Fitting a nanobody to a helix and a strand edge

A surface that mixes charged side chains, small nonpolar patches and exposed backbone poses a chemical problem: a binder must cover the greasy parts while giving each polar group it buries a substitute for water. The site here, where a helix lies beside a beta strand, is such a surface. It belongs to a UPF0033 domain-containing protein from a Rickettsiales bacterium, and the binder is a nanobody. Nothing here comes from binding measurements; every structure and effect is predicted.

Target sequence: MKSFNFIGLKCHLPVLKANKILKNDQENKIFEFLCDDATAPTDFQNLAKNLNNISIEIIDKKGFYKILVKKD

Starting nanobody: EVQLVESGGGLVQPGGSLRLSCAASGFTFRIALTAWFRQAPGKEREGVSGINPLLGETYYADSVKGRFTISSDNAKNTVYLQMNSLRPEDTAVYYCARQRWYKDRWDSESLYPYWGKGTLVTVSS

Numbering runs sequentially along each chain, without an antibody scheme. Target residues are labelled as such, and all others are the nanobody's. Each candidate is compared with the parent sequence, the best design so far.

What happens with F29->M in CDR1, L54->I in CDR2 and R100->W in CDR3? Prediction: computed binding goes down sharply. In the parent sequence, F29 makes a backbone hydrogen bond with target D60, L54 rests on the target helix, and R100 forms a salt bridge with target E57. Tryptophan cannot supply that charge, but the candidate has no reliable pose to show which replacement matters.

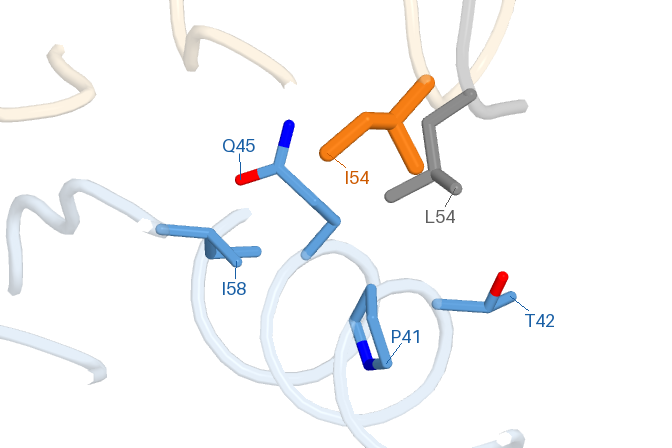
L54->I near target P41, T42 and Q45, with the old side chain gray, the new one orange and target residues blue. Here and below, any dashes link polar atoms that lie close in one sampled model; the text follows the consensus of the predictions, so the two can differ.

How does N52->L in CDR2 fare with W101->F in CDR3? Prediction: affinity is expected to fall steeply. N52 hydrogen bonds to target Q45, while W101 spreads over target S55, I56, E57, L68 and K70. The replacements remove a polar amide and shrink a broad ring, and no dependable pose emerges to separate their effects.

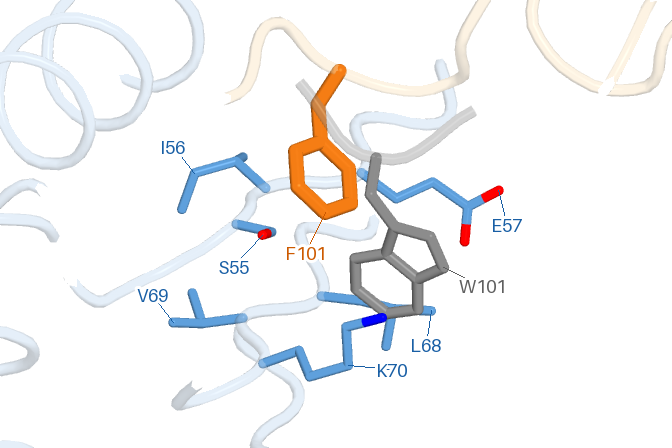
W101->F, laid onto the earlier design's pose, near target S55, I56, E57, L68 and K70.

What about two tyrosines in CDR1, F29->Y and R30->Y? Prediction: the pair is predicted to be about neutral. Both only graze the target. The R30 salt bridge to target E57 disappears, as do backbone bonds to target I58 and D60, while I31 gains a backbone bond to target Q45. This suggests that CDR1's starting arrangement is dispensable. The parent sequence stays.

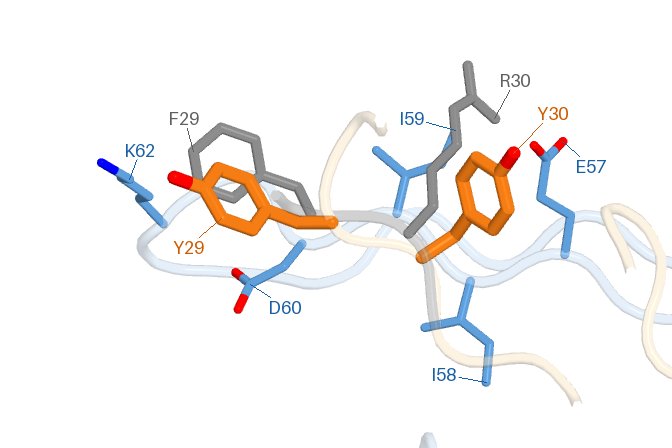
F29->Y and R30->Y near target E57, I58, D60 and K62.

What follows from F29->W, I31->L and R100->F? Prediction: predicted binding is greatly reduced. I31 lies against target I58 in the parent sequence, and the candidate cannot be placed reliably. Losing the R100 charge opposite target E57 is again a possible cause.

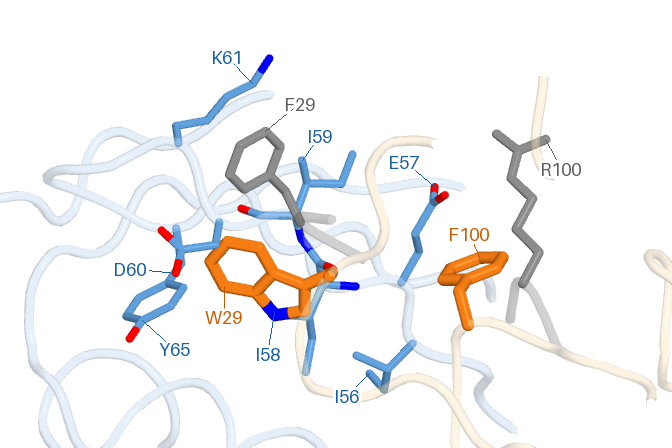
F29->W and R100->F, laid onto the earlier design's pose, near target E57, I58 and D60.

How do I31->Y, W101->Q and K103->H perform? Prediction: the set is predicted to be strongly deleterious, and its pose is uncertain. K103, in CDR3, bonds to the backbone of target N52 and I54 and pairs with target D72. Shorter, mostly uncharged histidine may not manage this, and glutamine lacks the flat surface of W101.

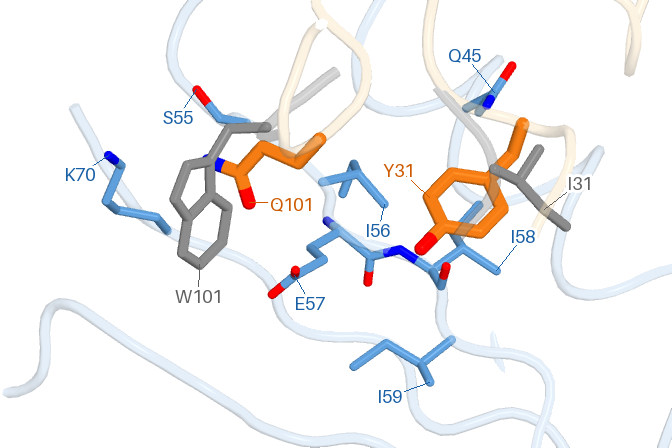
W101->Q and I31->Y, laid onto the earlier design's pose, near target S55, I56, E57 and I58.

What if L54->Y joins Y102->E and D104->Q in CDR3? Prediction: predicted affinity falls far, with no clear pose. Y102 bridges the target's helix and strand, touching target Q45, A48, K49 and I56, and D104 leans on target K49. Glutamate would put a charge in that partly nonpolar space, though the other replacements may contribute.

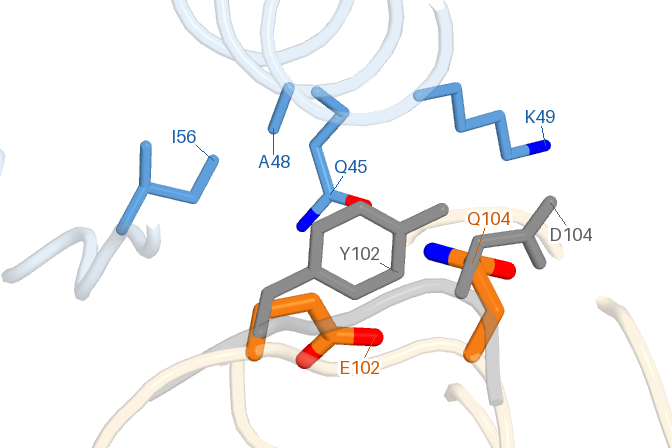
Y102->E and D104->Q near target Q45, A48, K49 and I56.

Where do F29->R, L54->Q and K103->S lead? Prediction: computed binding drops heavily, and the placement is unresolved. Two nonpolar contact residues become polar, and serine has neither the reach nor the charge to pair with target D72. Any of these could be responsible.

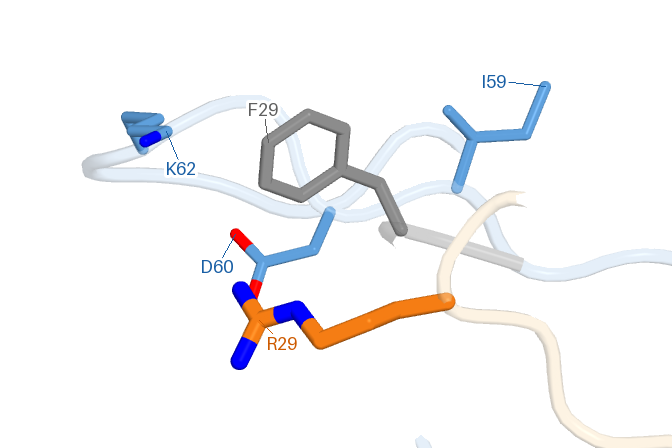
F29->R near target I59, D60 and K62.

What does Y102->M do alone? Prediction: it is expected to reduce affinity, and it leaves no trustworthy pose. Methionine could still make the backbone bond to target I56, so the loss probably reflects how the tyrosine side chain fits between helix and strand.

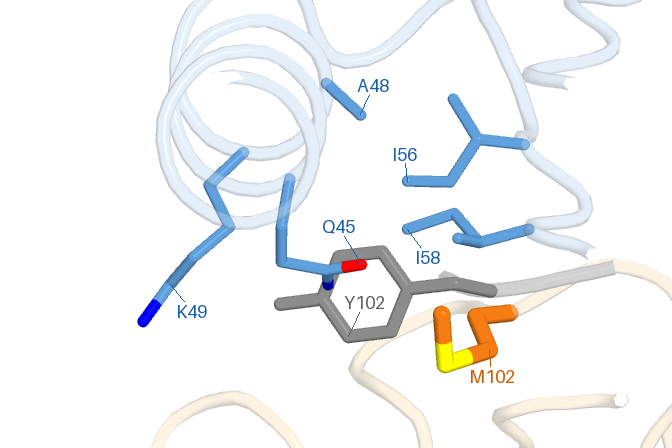
Y102->M near target Q45, A48, K49 and I56.

How do I31->L, L54->Q and K103->R work together? Prediction: predicted binding is improved, and this becomes the parent sequence. Q54 still touches target P41 and Q45 and now hydrogen bonds to target T42. R103 keeps the lysine's contacts and adds a hydrogen bond to target S55, as suits a group with more donors. L31 only brushes target Q45, while R30 switches from target E57 to target D60. The credit cannot be divided.

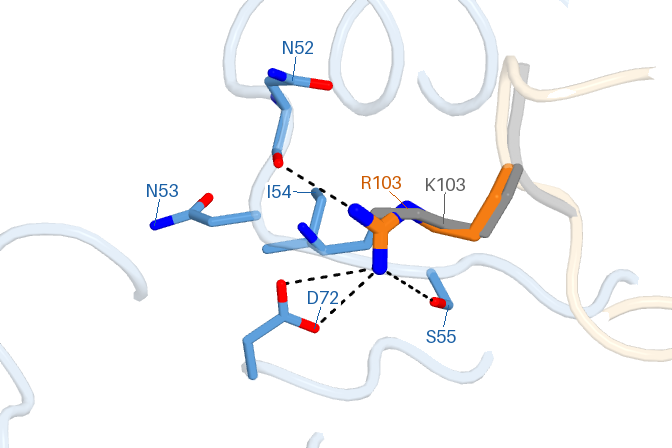
K103->R near target N52, I54, S55 and D72.

What comes of L55->F in CDR2 with Y102->F and D104->P? Prediction: a large fall in affinity is expected, and no convincing pose forms. L55 sits on target T42 and Q45, where a ring might crowd the helix. Position 102 also loses its hydroxyl and position 104 its charge, so the cause is open.

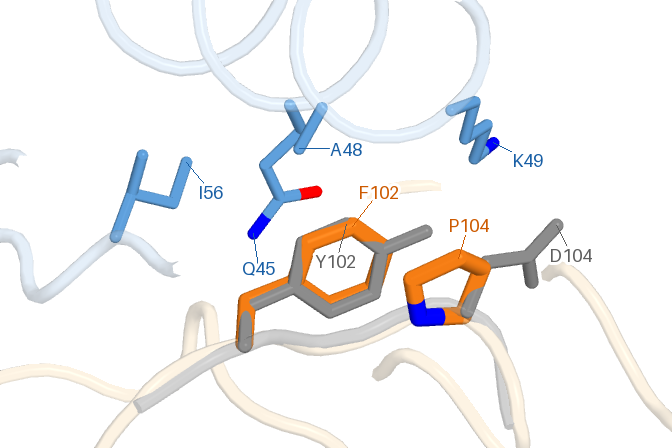
Y102->F and D104->P near target Q45, A48, K49 and I56.

And F29->V with D104->P? Prediction: computed binding goes up, and both replacements are carried forward. V29 gives up the phenylalanine's contact with target E57, while P104 rests on target K49 as aspartate did. Nearby, R30 gains a hydrogen bond to target Y65, and L31 settles against target D60 and Y65. The smaller valine may let CDR1 sit closer, and proline may stiffen CDR3.

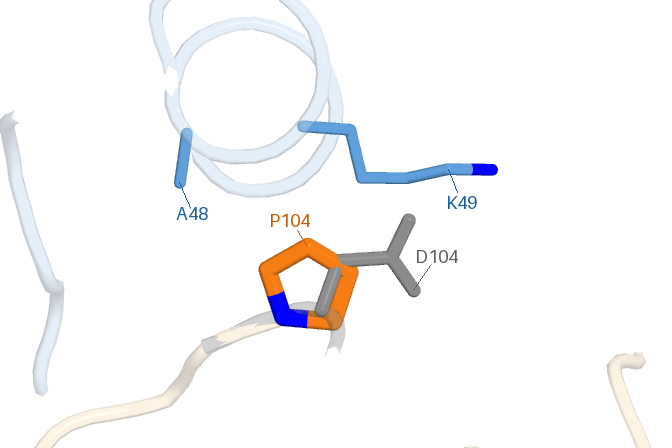
D104->P near target A48 and K49.

What is the effect of L31->Q with E57->H in the nanobody's CDR2? Prediction: predicted affinity falls markedly. Q31 retains target I58 and the backbone bond to target Q45, but loses the leucine's packing on target P41, D60 and Y65. H57 touches target K49 without the glutamate's salt bridge. Both nonpolar coverage and charge pairing plausibly count.

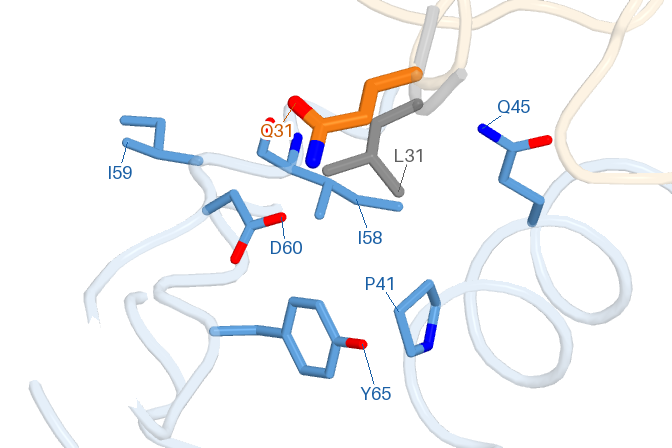
L31->Q near target P41, Q45, I58, D60 and Y65.

How does a candidate with N52->Q, W101->N and Y102->S do? Prediction: predicted binding is much reduced. Of the tryptophan's broad footprint, N101 keeps only target S55. S102 loses the backbone bond to target I56 and scarcely reaches the helix, and Q52 merely skims target Q45. Small polar residues seem unable to cover what the rings did.

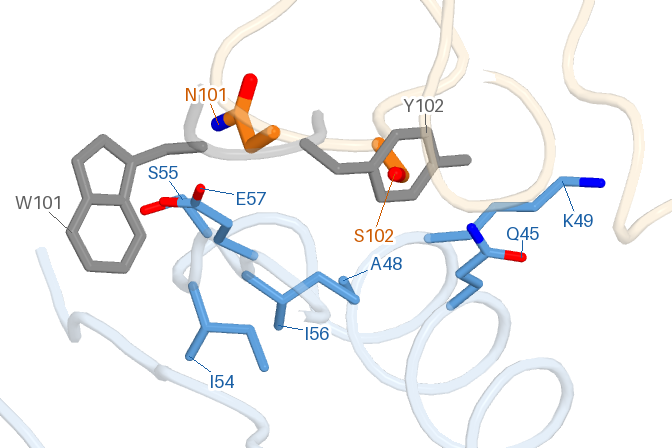
W101->N and Y102->S near target Q45, A48, S55, I56 and E57.

What does N52->L do by itself? Prediction: it is expected to enhance affinity, and it enters the parent sequence. Leucine trades the hydrogen bond to target Q45 for packing against it, and the nanobody's E57 now also packs on target K49. An exposed hydrogen bond competes with water, so a snug nonpolar contact may be worth more. This casts suspicion on W101->F in the earlier pairing, though the background differs.

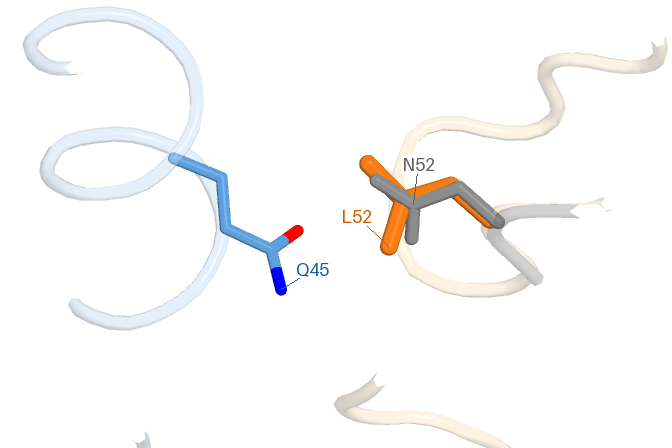
N52->L near target Q45.

What happens with L31->T, R100->S and Y102->L? Prediction: the combination is predicted to be severely deleterious, with no credible pose. All three side chains shrink, which probably weakens the packing around target I58, the charge pairing with target E57 and the fit beside target A48.

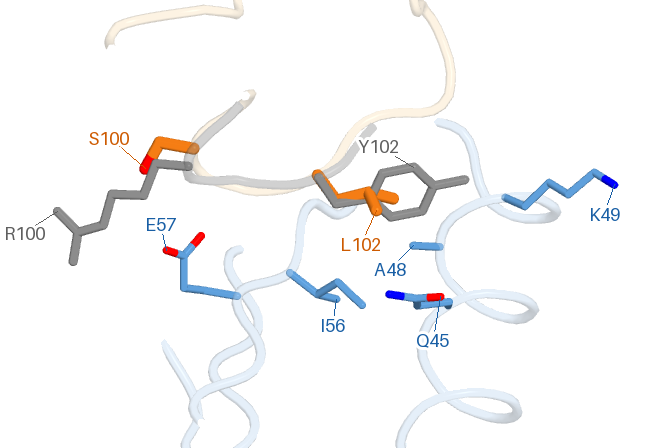
Y102->L and R100->S near target Q45, A48, I56 and E57.

How does Y102->E fare beside R103->Y? Prediction: computed binding goes far down. E102 keeps the backbone bond to target I56 and hydrogen bonds to target Q45, but the ring's packing is gone. Y103 hydrogen bonds to target K70 and forfeits the salt bridge to target D72. The new bonds apparently do not repay those losses.

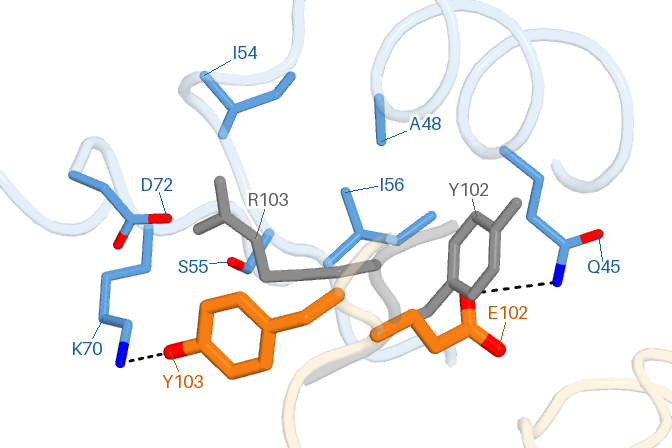
Y102->E and R103->Y near target Q45, I56, K70 and D72.

What about R30->Y with R103->T? Prediction: predicted affinity falls substantially. Neither new residue holds a steady contact, so the salt bridges to target D60 and D72 both vanish. R30->Y appeared earlier in a neutral candidate, which points toward position 103, but R30 has since acquired different partners.

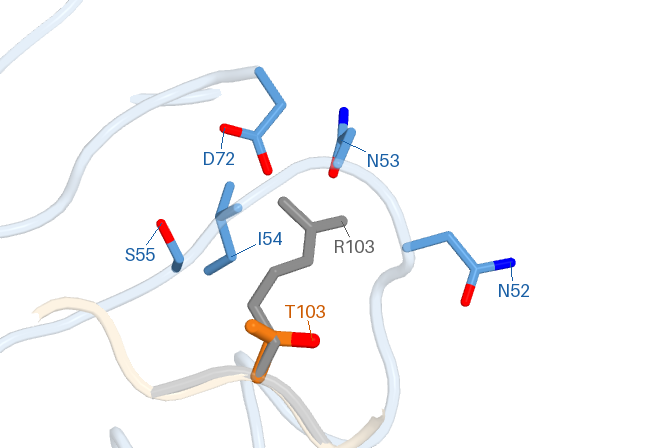
R103->T near target N52, S55 and D72.

What do L52->F, R100->Y and P104->G produce? Prediction: a major loss of affinity is expected. F52 still lies on target Q45, but Y100 hardly touches target E57 and cannot form a salt bridge, and G104 leaves target K49. Y102 and R103 also shed contacts, perhaps because glycine loosens the loop.

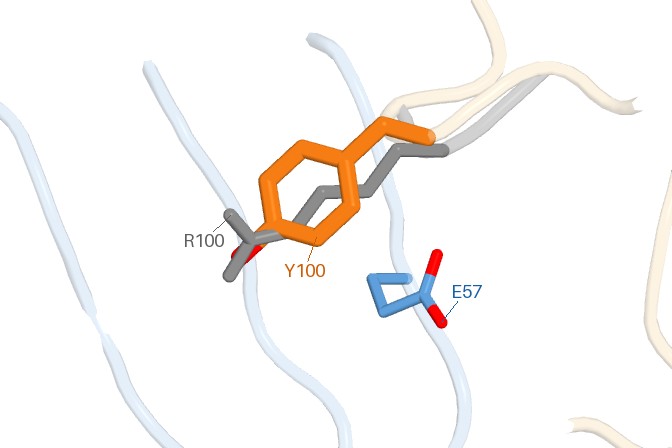
R100->Y near target E57.

How do W101->Y and R103->K compare with the parent sequence? Prediction: predicted binding is essentially unchanged. Y101 covers the tryptophan's patch except for target L68. K103 loses the bond to the backbone of target N52 but keeps the salt bridge to target D72. A ring with a polar group and a long positive side chain appear to suffice. The parent sequence is retained.

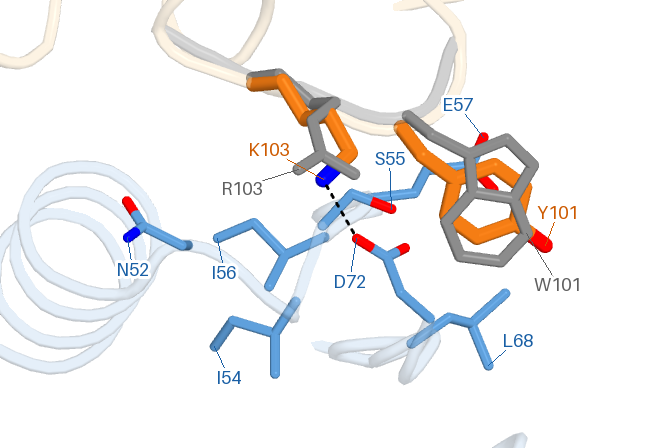
W101->Y and R103->K near target S55, E57, L68 and D72.

The best design overall carries F29->V, I31->L, N52->L, L54->Q, K103->R and D104->P. Its predicted binding is far better than the start's, and its interface is modelled with confidence.

Final nanobody: EVQLVESGGGLVQPGGSLRLSCAASGFTVRLALTAWFRQAPGKEREGVSGILPQLGETYYADSVKGRFTISSDNAKNTVYLQMNSLRPEDTAVYYCARQRWYRPRWDSESLYPYWGKGTLVTVSS

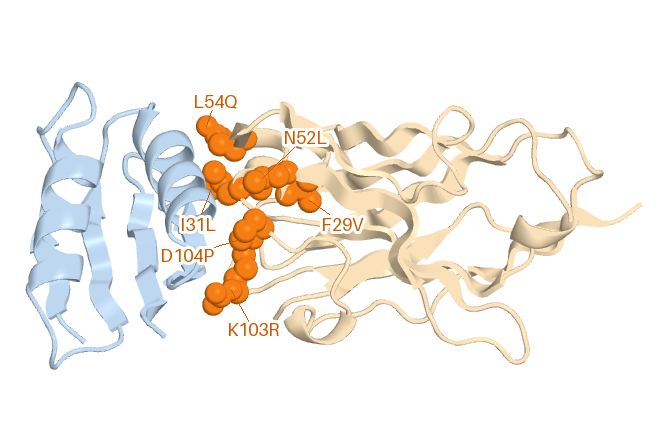
The final complex, with the target pale blue, the nanobody pale orange and side chains that differ from the start as orange spheres.

The predictions favor a CDR3 with arginine at 100 facing target E57, tryptophan or tyrosine at 101 over the target strand, tyrosine at 102 between helix and strand, and arginine or lysine at 103 reaching target D72. Proline suits 104, and 29 needs no steady contact. They also favor leucines at 31, 52 and 55 for packing, Q54 bonding to target T42, R30 opposite target D60, and the nanobody's E57 opposite target K49.

The predictions argue against removing these charges, putting small polar residues in place of the CDR3 rings, or replacing Y102. Only N52->L and Y102->M are tested alone, so the other preferences are inferred from combinations.